Engineer: The target is a bacterial transcription regulator TrmB N-terminal domain-containing protein.

Target sequence: MTNNCGLFQRKKPITTDYDRLPFEEKEILLYLLDNEKISRKEVLGLLGVKETKAKELFNSLIKKGLIERKGKGRSTYYVLKNGDSNE

Starting nanobody, numbered sequentially along the chain: EVQLVESGGGLVQAGGSLRLSCAASGFTSYILFDTWYRQAPGKEREWVAAISDDGITRYADSVKGRFTISRDNSKNTVYLQMNSLKPEDTAVYYCNVWSLDSYGRLKQYWGQGTQVTVSS

The predicted pose of the binder on its target:
């Protein structure tokens, strides 16, 4: 965390929920940078977790406002929930 | 004001190497991912590589084994080392940052891009 070029860190204080993203949630988000969408089956393959854990991860990411659920029934998938862009 | 400035692009012969840099400044929000995208003429912008806040990396299949993303937090700079370059790597390369604002929303920031041209 020592910074020779200034005092500003690339991270906010640890008191926010995004500072506590578990590895599995980060992997899902990284996958979404490449693949635009992810299904529950794809999480099982990506992370080697079971259905119950995949559901928990998606619910956690939705609660944090980081992904959105799309589609219906067996066609359910998840996407990044984007904010503003400087483009 | 948030700024991302790419550098290191240029003309190189096939098989050669270039190292791109992306200097970041003005961020007051949490940076979750530093990424590189590229856009070749007449094509859609495509993701190339990403590195997370704790160092997890991922690469597009087309660049795996040839490109390496890294970050120097003391300089707020992200690098893309590009080895074994091919003409199909010719594109404008964009630095892209994904951050979380204080409300937990994802936001993207883009640099202006740096041209990479690989000749045969």
């Amino acid at each position: 965390m020592t910074n020779n070029c200034g005092l500003f860190q690339r991270k906010k204080p640890i008191t926010t929920d995004y500072d506590r993203l578990p590895f599995e949630e980060k992997e899902i988000l990284l996958y979404l940078l490449d693949n635009e969408k992810i299904s529950r089956k794809e999480v099982l393959g990506l992370l080697g977790v079971k259905e119950t854990k995949a559901k928990e991860l998606f619910n956690s990411l939705i609660k944090k406002g980081l992904i959105e659920r799309k589609g219906k029934g067996r066609s359910t998938y998840y996407v990044l929930k984007n904010g503003d862009s400087n483009e | 004001e948030v700024q991302l400035v790419e550098s290191g692009g240029g003309l190189v012969q096939a098989g050669g190497s270039l190292r791109l840099s992306c200097a970041a400044s003005g961020f007051t929000s949490y940076i979750l991912f530093d990424t590189w995208y590229r856009q070749a003429p007449g094509k859609e912008r495509e993701w190339v590589a990403a590195i997370s806040d704790d160092g997890i990396t991922r690469y597009a299949d087309s660049v795996k084994g040839r490109f390496t993303i890294s970050r120097d937090n003391s300089k707020n700079t992200v690098y893309l080392q590009m080895n074994s370059l091919k003409p199909e790597d010719t594109a404008v390369y964009y630095c892209n940052v994904w951050s979380l604002d204080s409300y937990g929303r994802l936001k993207q920031y883009w640099g202006q891009g740096t041209q990479v041209t690989v000749s045969s």

Analyst: All structures and binding outcomes here are predictions from modelled complexes, not measurements.

Engineer: How would you categorise the binder substitutions S52T/L106N: affinity-enhancing, reducing or neutral?

Analyst: Predicted to be affinity-enhancing. In CDR2, S52 has no steady contact, whereas threonine, with its extra methyl, rests against target L30. In CDR3, L106 only grazes the target. Asparagine there makes a backbone-to-backbone hydrogen bond with target K64, bonds to the backbone of G65, and packs against G65 and L66. The binder also shifts, so the credit cannot be divided. This pair becomes the template for the next round.

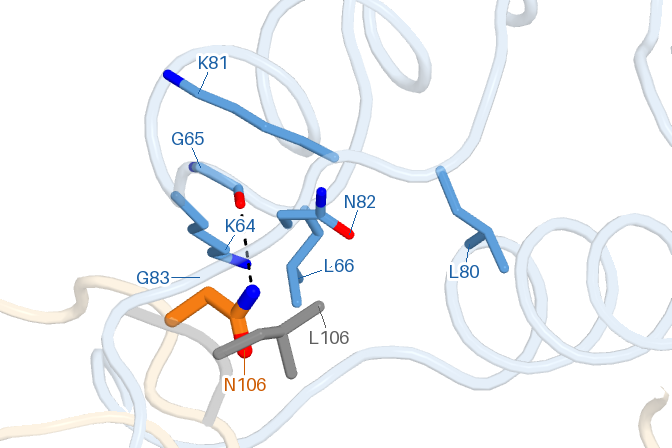
L106N near target K64, G65 and L66, with the old side chain gray, the new one orange and target residues blue. Throughout, dashed lines are the polar contacts of just the one model drawn; the discussion ignores those that don't recur across predictions.

Engineer: What's the likely effect of T52R/Y59S?

Analyst: Likely no real change in predicted binding. R52 trades the contact with target L30 for a salt bridge to E27, but brings its positive charge close to target K26. Binder D54 and R58 lose their own salt bridges, which may cancel the gain. S59 merely brushes target D34. The template stays.

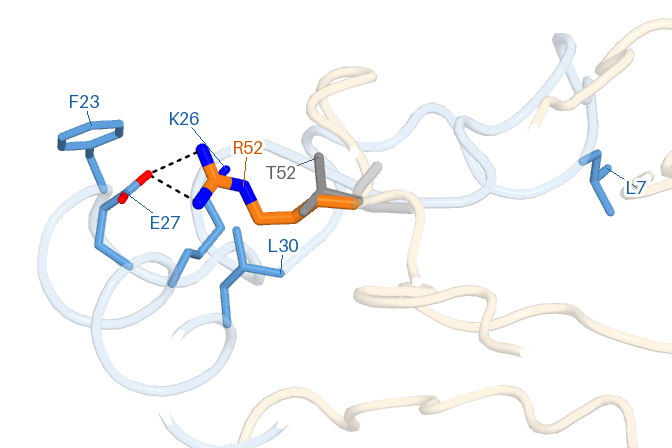
T52R with target F23, K26, E27 and L30.

Engineer: Give a verdict on Y30L/N106I: tighter, looser or the same?

Analyst: Looser, as modelled. Binder position 30, in CDR1, moves from target D19 and R20 to Y18. I106 still touches target L66 and finds a backbone bond with D84, but loses the bonds to K64 and G65. Losing that hold on the loop may matter, though either substitution could be responsible. Neither is kept.

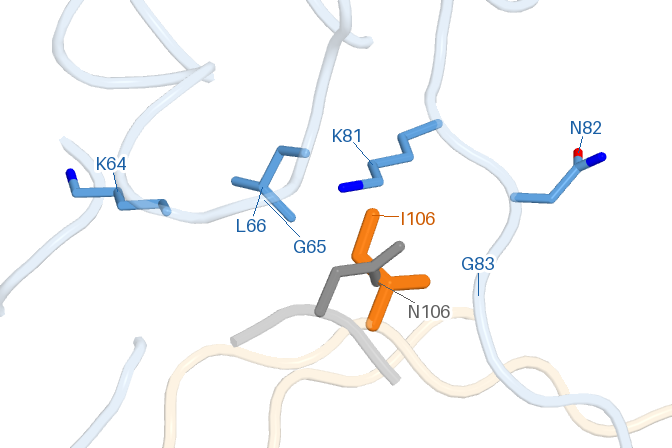
N106I with target K64, G65 and L66.

Engineer: Is L100H predicted to strengthen or weaken binding?

Analyst: Neither; predicted binding stays about the same. This CDR3 leucine lies against target L66, while histidine lies against target K64 in a shifted pose. One contact seems to stand in for the other, and the template keeps leucine.

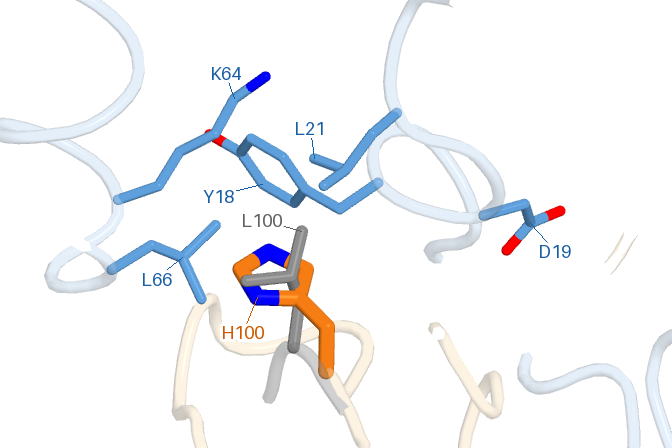
L100H with target D19, L21, K64 and L66.

Engineer: Is T52S/W98L good or bad news for binding?

Analyst: Very bad news, by the prediction. Serine gives up threonine's contact with target L30. In CDR3, the broad ring of W98 reaches target L66 and L80, while the smaller leucine finds no steady partner. The binder shifts and picks up contacts elsewhere, but these apparently cannot replace the nonpolar packing lost at two sites. Both substitutions are dropped.

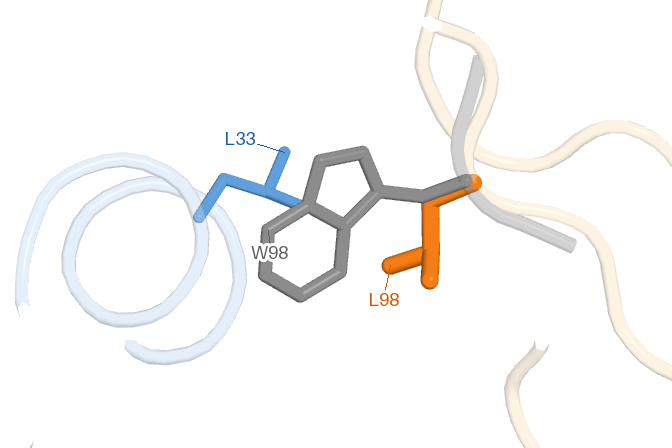
W98L near target L33, with the old binder laid onto the new pose.

Engineer: Which category does Y103S fall into?

Analyst: Affinity-neutral in the model. Neither tyrosine nor serine at this CDR3 position holds a steady contact with the target, which probably explains why removing a whole ring matters so little. The template is unchanged.

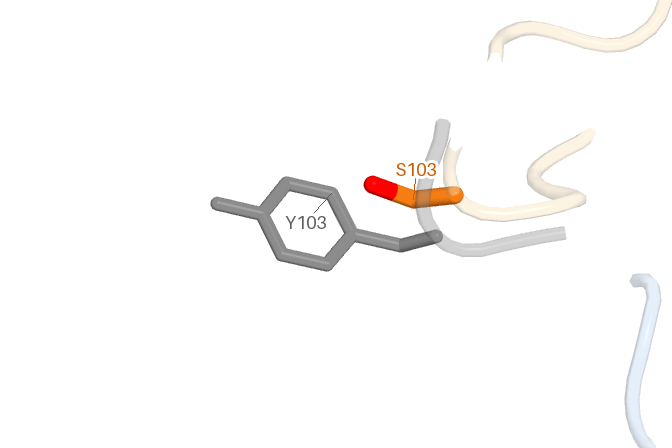
Y103S, with no target residue close enough to be drawn.

Engineer: What's the likely effect of T35L?

Analyst: Likely a gain in predicted binding. Both side chains at this CDR1 position touch target L33, but leucine offers it a larger, wholly nonpolar surface. The pose adjusts: binder W98 gains target L29 and L33, and binder F33 moves from target L33 to L30. The benefit belongs to this one substitution and plausibly comes from a better fit across the leucines of the target helix. L35 joins the template.

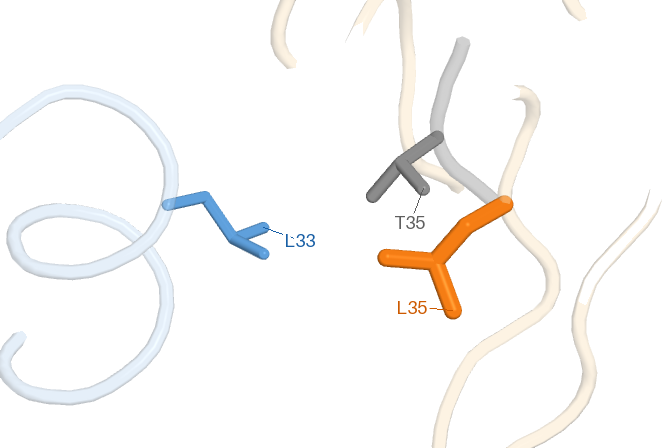
T35L with target L33.

Engineer: Tighter, looser or the same for T52Y/N106L?

Analyst: Predicted to be looser. Tyrosine keeps the contact with target L30 and adds F23, K26 and a hydrogen bond to E27. Leucine at binder position 106, however, loses the backbone bond to target K64 and only skims L66 and its neighbours. In the shifted pose, framework W47 also leaves target L33 and D34. Extra contacts at one position need not improve the whole interface, and the template stays.

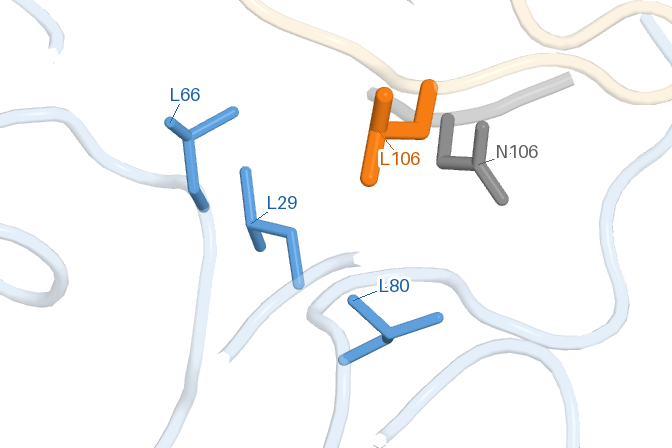
N106L near target L29, L66 and L80, with the old binder laid onto the new pose.

Engineer: Does F33L/R105K strengthen or weaken predicted binding?

Analyst: Neither; it is expected to stay about the same. Binder F33 covers target L29 and L30, while leucine hardly reaches L30. In CDR3, K105 bonds to the backbone of target K63, where arginine only grazes K64. The lost packing and the new bond may offset each other. Neither substitution is carried forward.

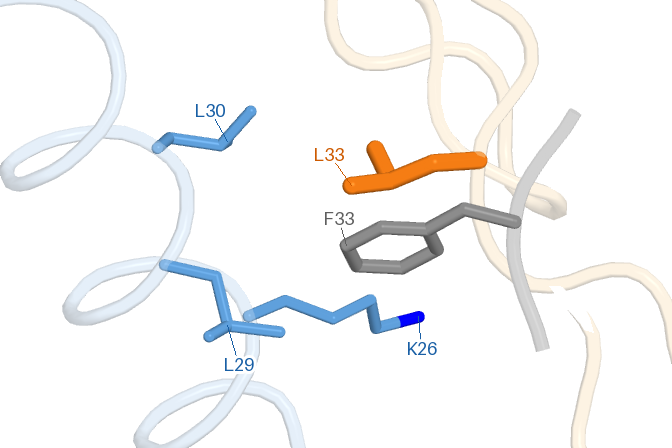
F33L with target K26, L29 and L30.

Engineer: What kind of news is F33M/Y109N?

Analyst: Good news for predicted binding. Methionine, flexible and still nonpolar, keeps the contact with target L30 but not L29. In CDR3, Y109 has no steady partner, and asparagine just brushes target N86. These contacts don't explain the gain or show which substitution supplies it. Both enter the template.

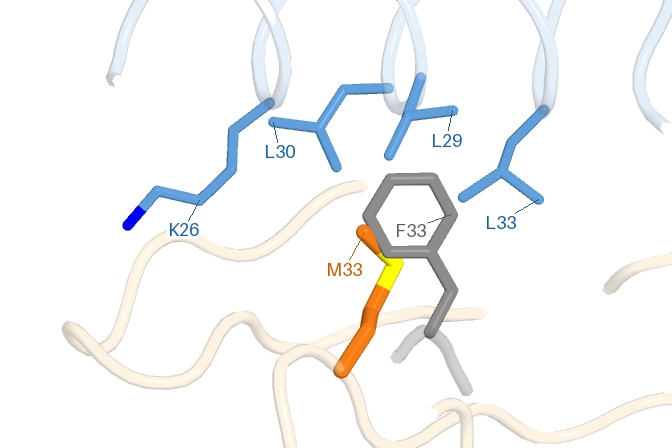
F33M with target K26, L29, L30 and L33.

Engineer: Categorise L100E: enhancing, reducing or neutral?

Analyst: Strongly affinity-reducing, as computed. Leucine now packs against target K64. Glutamate loses that contact, forms no salt bridge with the lysine, and sits at the edge of target D19. The shifted pose also puts binder R71 near the like-charged target R10. Since histidine is tolerated in an earlier round, the trouble is probably negative charge more than polarity. Leucine stays.

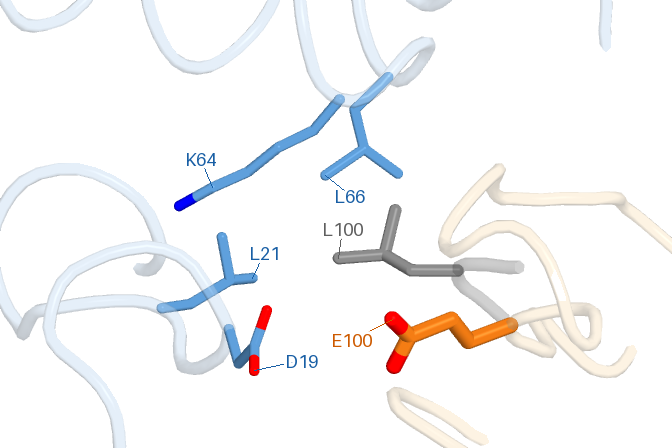
L100E with target D19, L21, K64 and L66.

Engineer: What's the likely effect of W98L/N109Y?

Analyst: Likely a loss in modelled binding. W98 spans target L29, L33, L66 and L80, and leucine retains only L66. Tyrosine at binder position 109 settles against target N86, which asparagine only brushes. Both rounds containing W98L fare worse, suggesting that this patch needs a large side chain, although neither isolates it. The template stands.

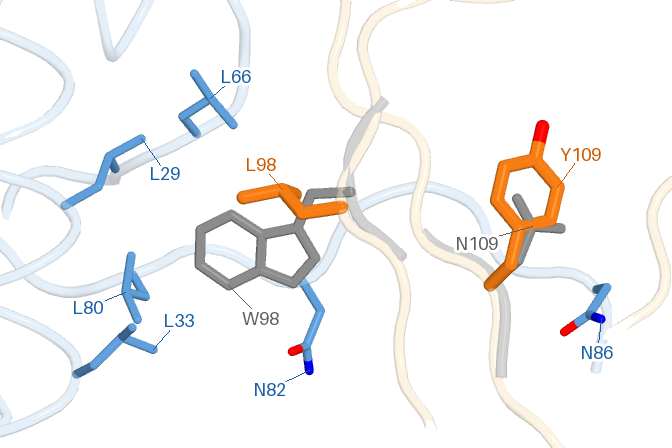
W98L/N109Y with target L29, L33, L66, L80 and N86.

Engineer: And the verdict on T52L?

Analyst: Looser, by the prediction. Leucine touches target K26 and L30, just as threonine now does, but binder M33 loses target L30 and binder W98 loses target L29. Size alone is an unlikely cause, given the neutral round with arginine. Leucine's particular shape may unsettle the neighbouring packing. Threonine stays.

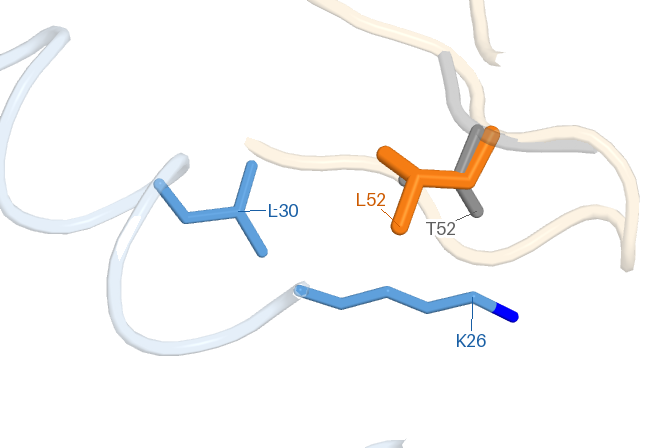
T52L with target K26 and L30.

Engineer: Is T28I/N106L predicted to strengthen or weaken binding?

Analyst: Predicted to weaken it greatly. Binder position 28, in CDR1, has no steady contact either way. L106 keeps target L66 but loses G65 and the backbone bond to K64, and the pose moves. That points to N106L, though an indirect effect of T28I remains possible. Neither is kept.

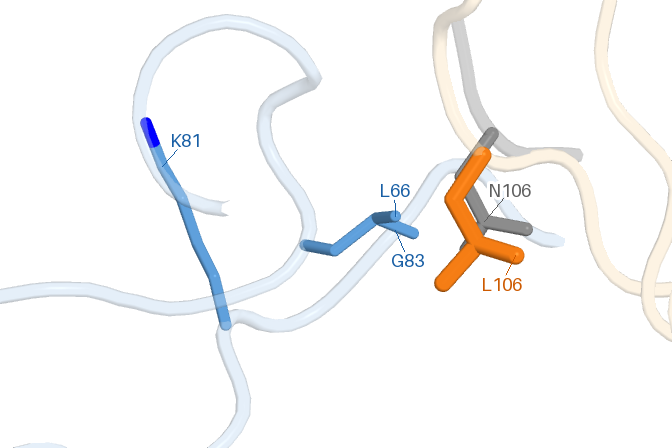
N106L near target L66, K81 and G83, with the old binder laid onto the new pose.

Engineer: Is T52P/N106G good news, bad news or neither?

Analyst: Very bad news for expected binding. Proline holds on to target L30 but loses K26. Glycine preserves the backbone bond to target K64 but, lacking a side chain, gives up the packing against G65 and L66. That bond alone therefore doesn't rescue this pair. Proline restricts a backbone and glycine loosens it, so either could also disturb its loop. The template is unchanged.

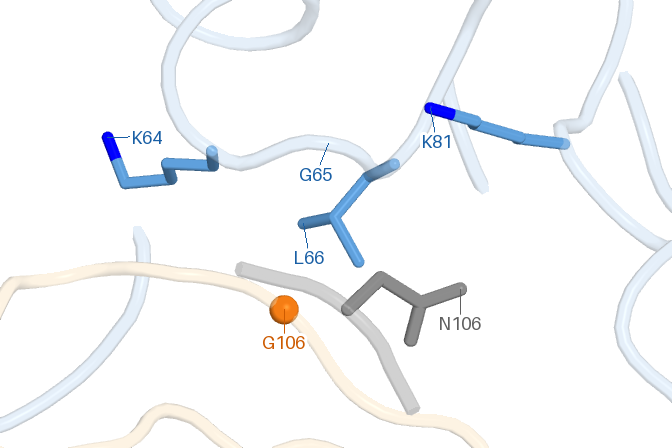
N106G with target K64, G65, L66 and K81.

Engineer: How would you categorise M33F/T52S?

Analyst: Predicted to be strongly affinity-reducing. Both restore starting residues. Phenylalanine reaches target L29 as well as L30, while binder W98 loses target L29. Serine lets go of target L30 and scarcely meets K26. The missing threonine methyl and a rearranged leucine patch are plausible causes, but this round cannot separate them. Both substitutions are dropped.

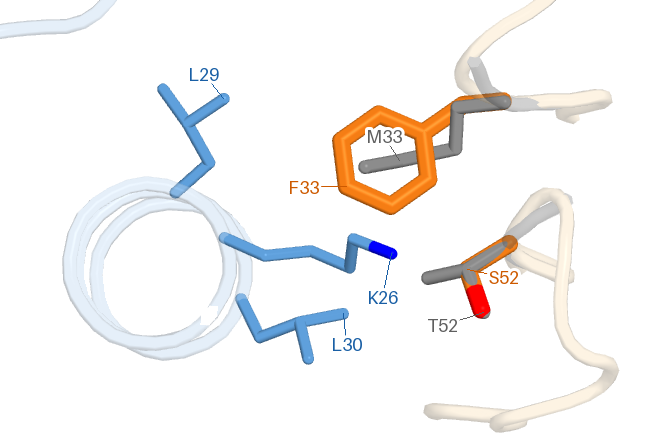
M33F/T52S near target K26, L29 and L30, with the old binder laid onto the new pose.

Engineer: Which design is best overall?

Analyst: The one carrying F33M/T35L/S52T/L106N/Y109N. Its predicted binding is far better than that of the starting nanobody, with moderate confidence in the modelled interface.

Final sequence: EVQLVESGGGLVQAGGSLRLSCAASGFTSYILMDLWYRQAPGKEREWVAAITDDGITRYADSVKGRFTISRDNSKNTVYLQMNSLKPEDTAVYYCNVWSLDSYGRNKQNWGQGTQVTVSS

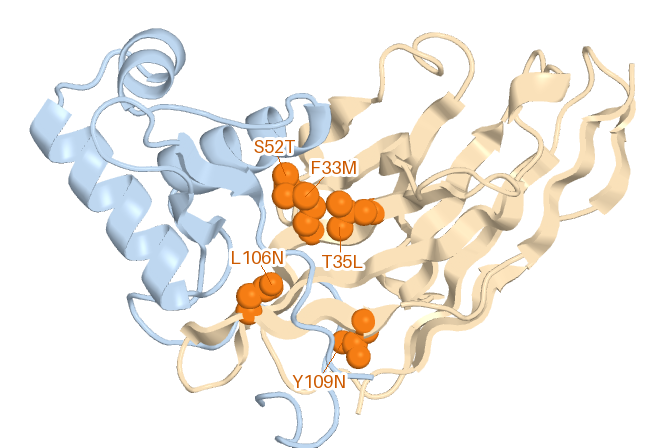
The whole final complex, with the target pale blue, the binder pale orange and the side chains that differ from the start as orange spheres.

Engineer: What does this target want from a binder?

Analyst: The predictions favor well-fitted nonpolar cover for target L29, L30, L33, L66 and L80. On the binder, that means a broad aromatic at 98, leucine at 35 joining W47 against target L33, and methionine at 33 with a compact threonine at 52 against target L30. Beside this patch, they favor asparagine at 106, which bonds to the backbone of target K64 and packs along G65 and L66. Salt bridges complete the modelled interface: binder D53 and D54 with target K26, binder R58 with target E27, and binder D34 with target R10.

Single substitutions support leucine at 35 and argue against leucine at 52 and glutamate at 100. With less certainty, paired substitutions support M33 together with N109, and argue against shrinking W98, placing serine, proline or tyrosine at 52, or replacing N106 with leucine, isoleucine or glycine.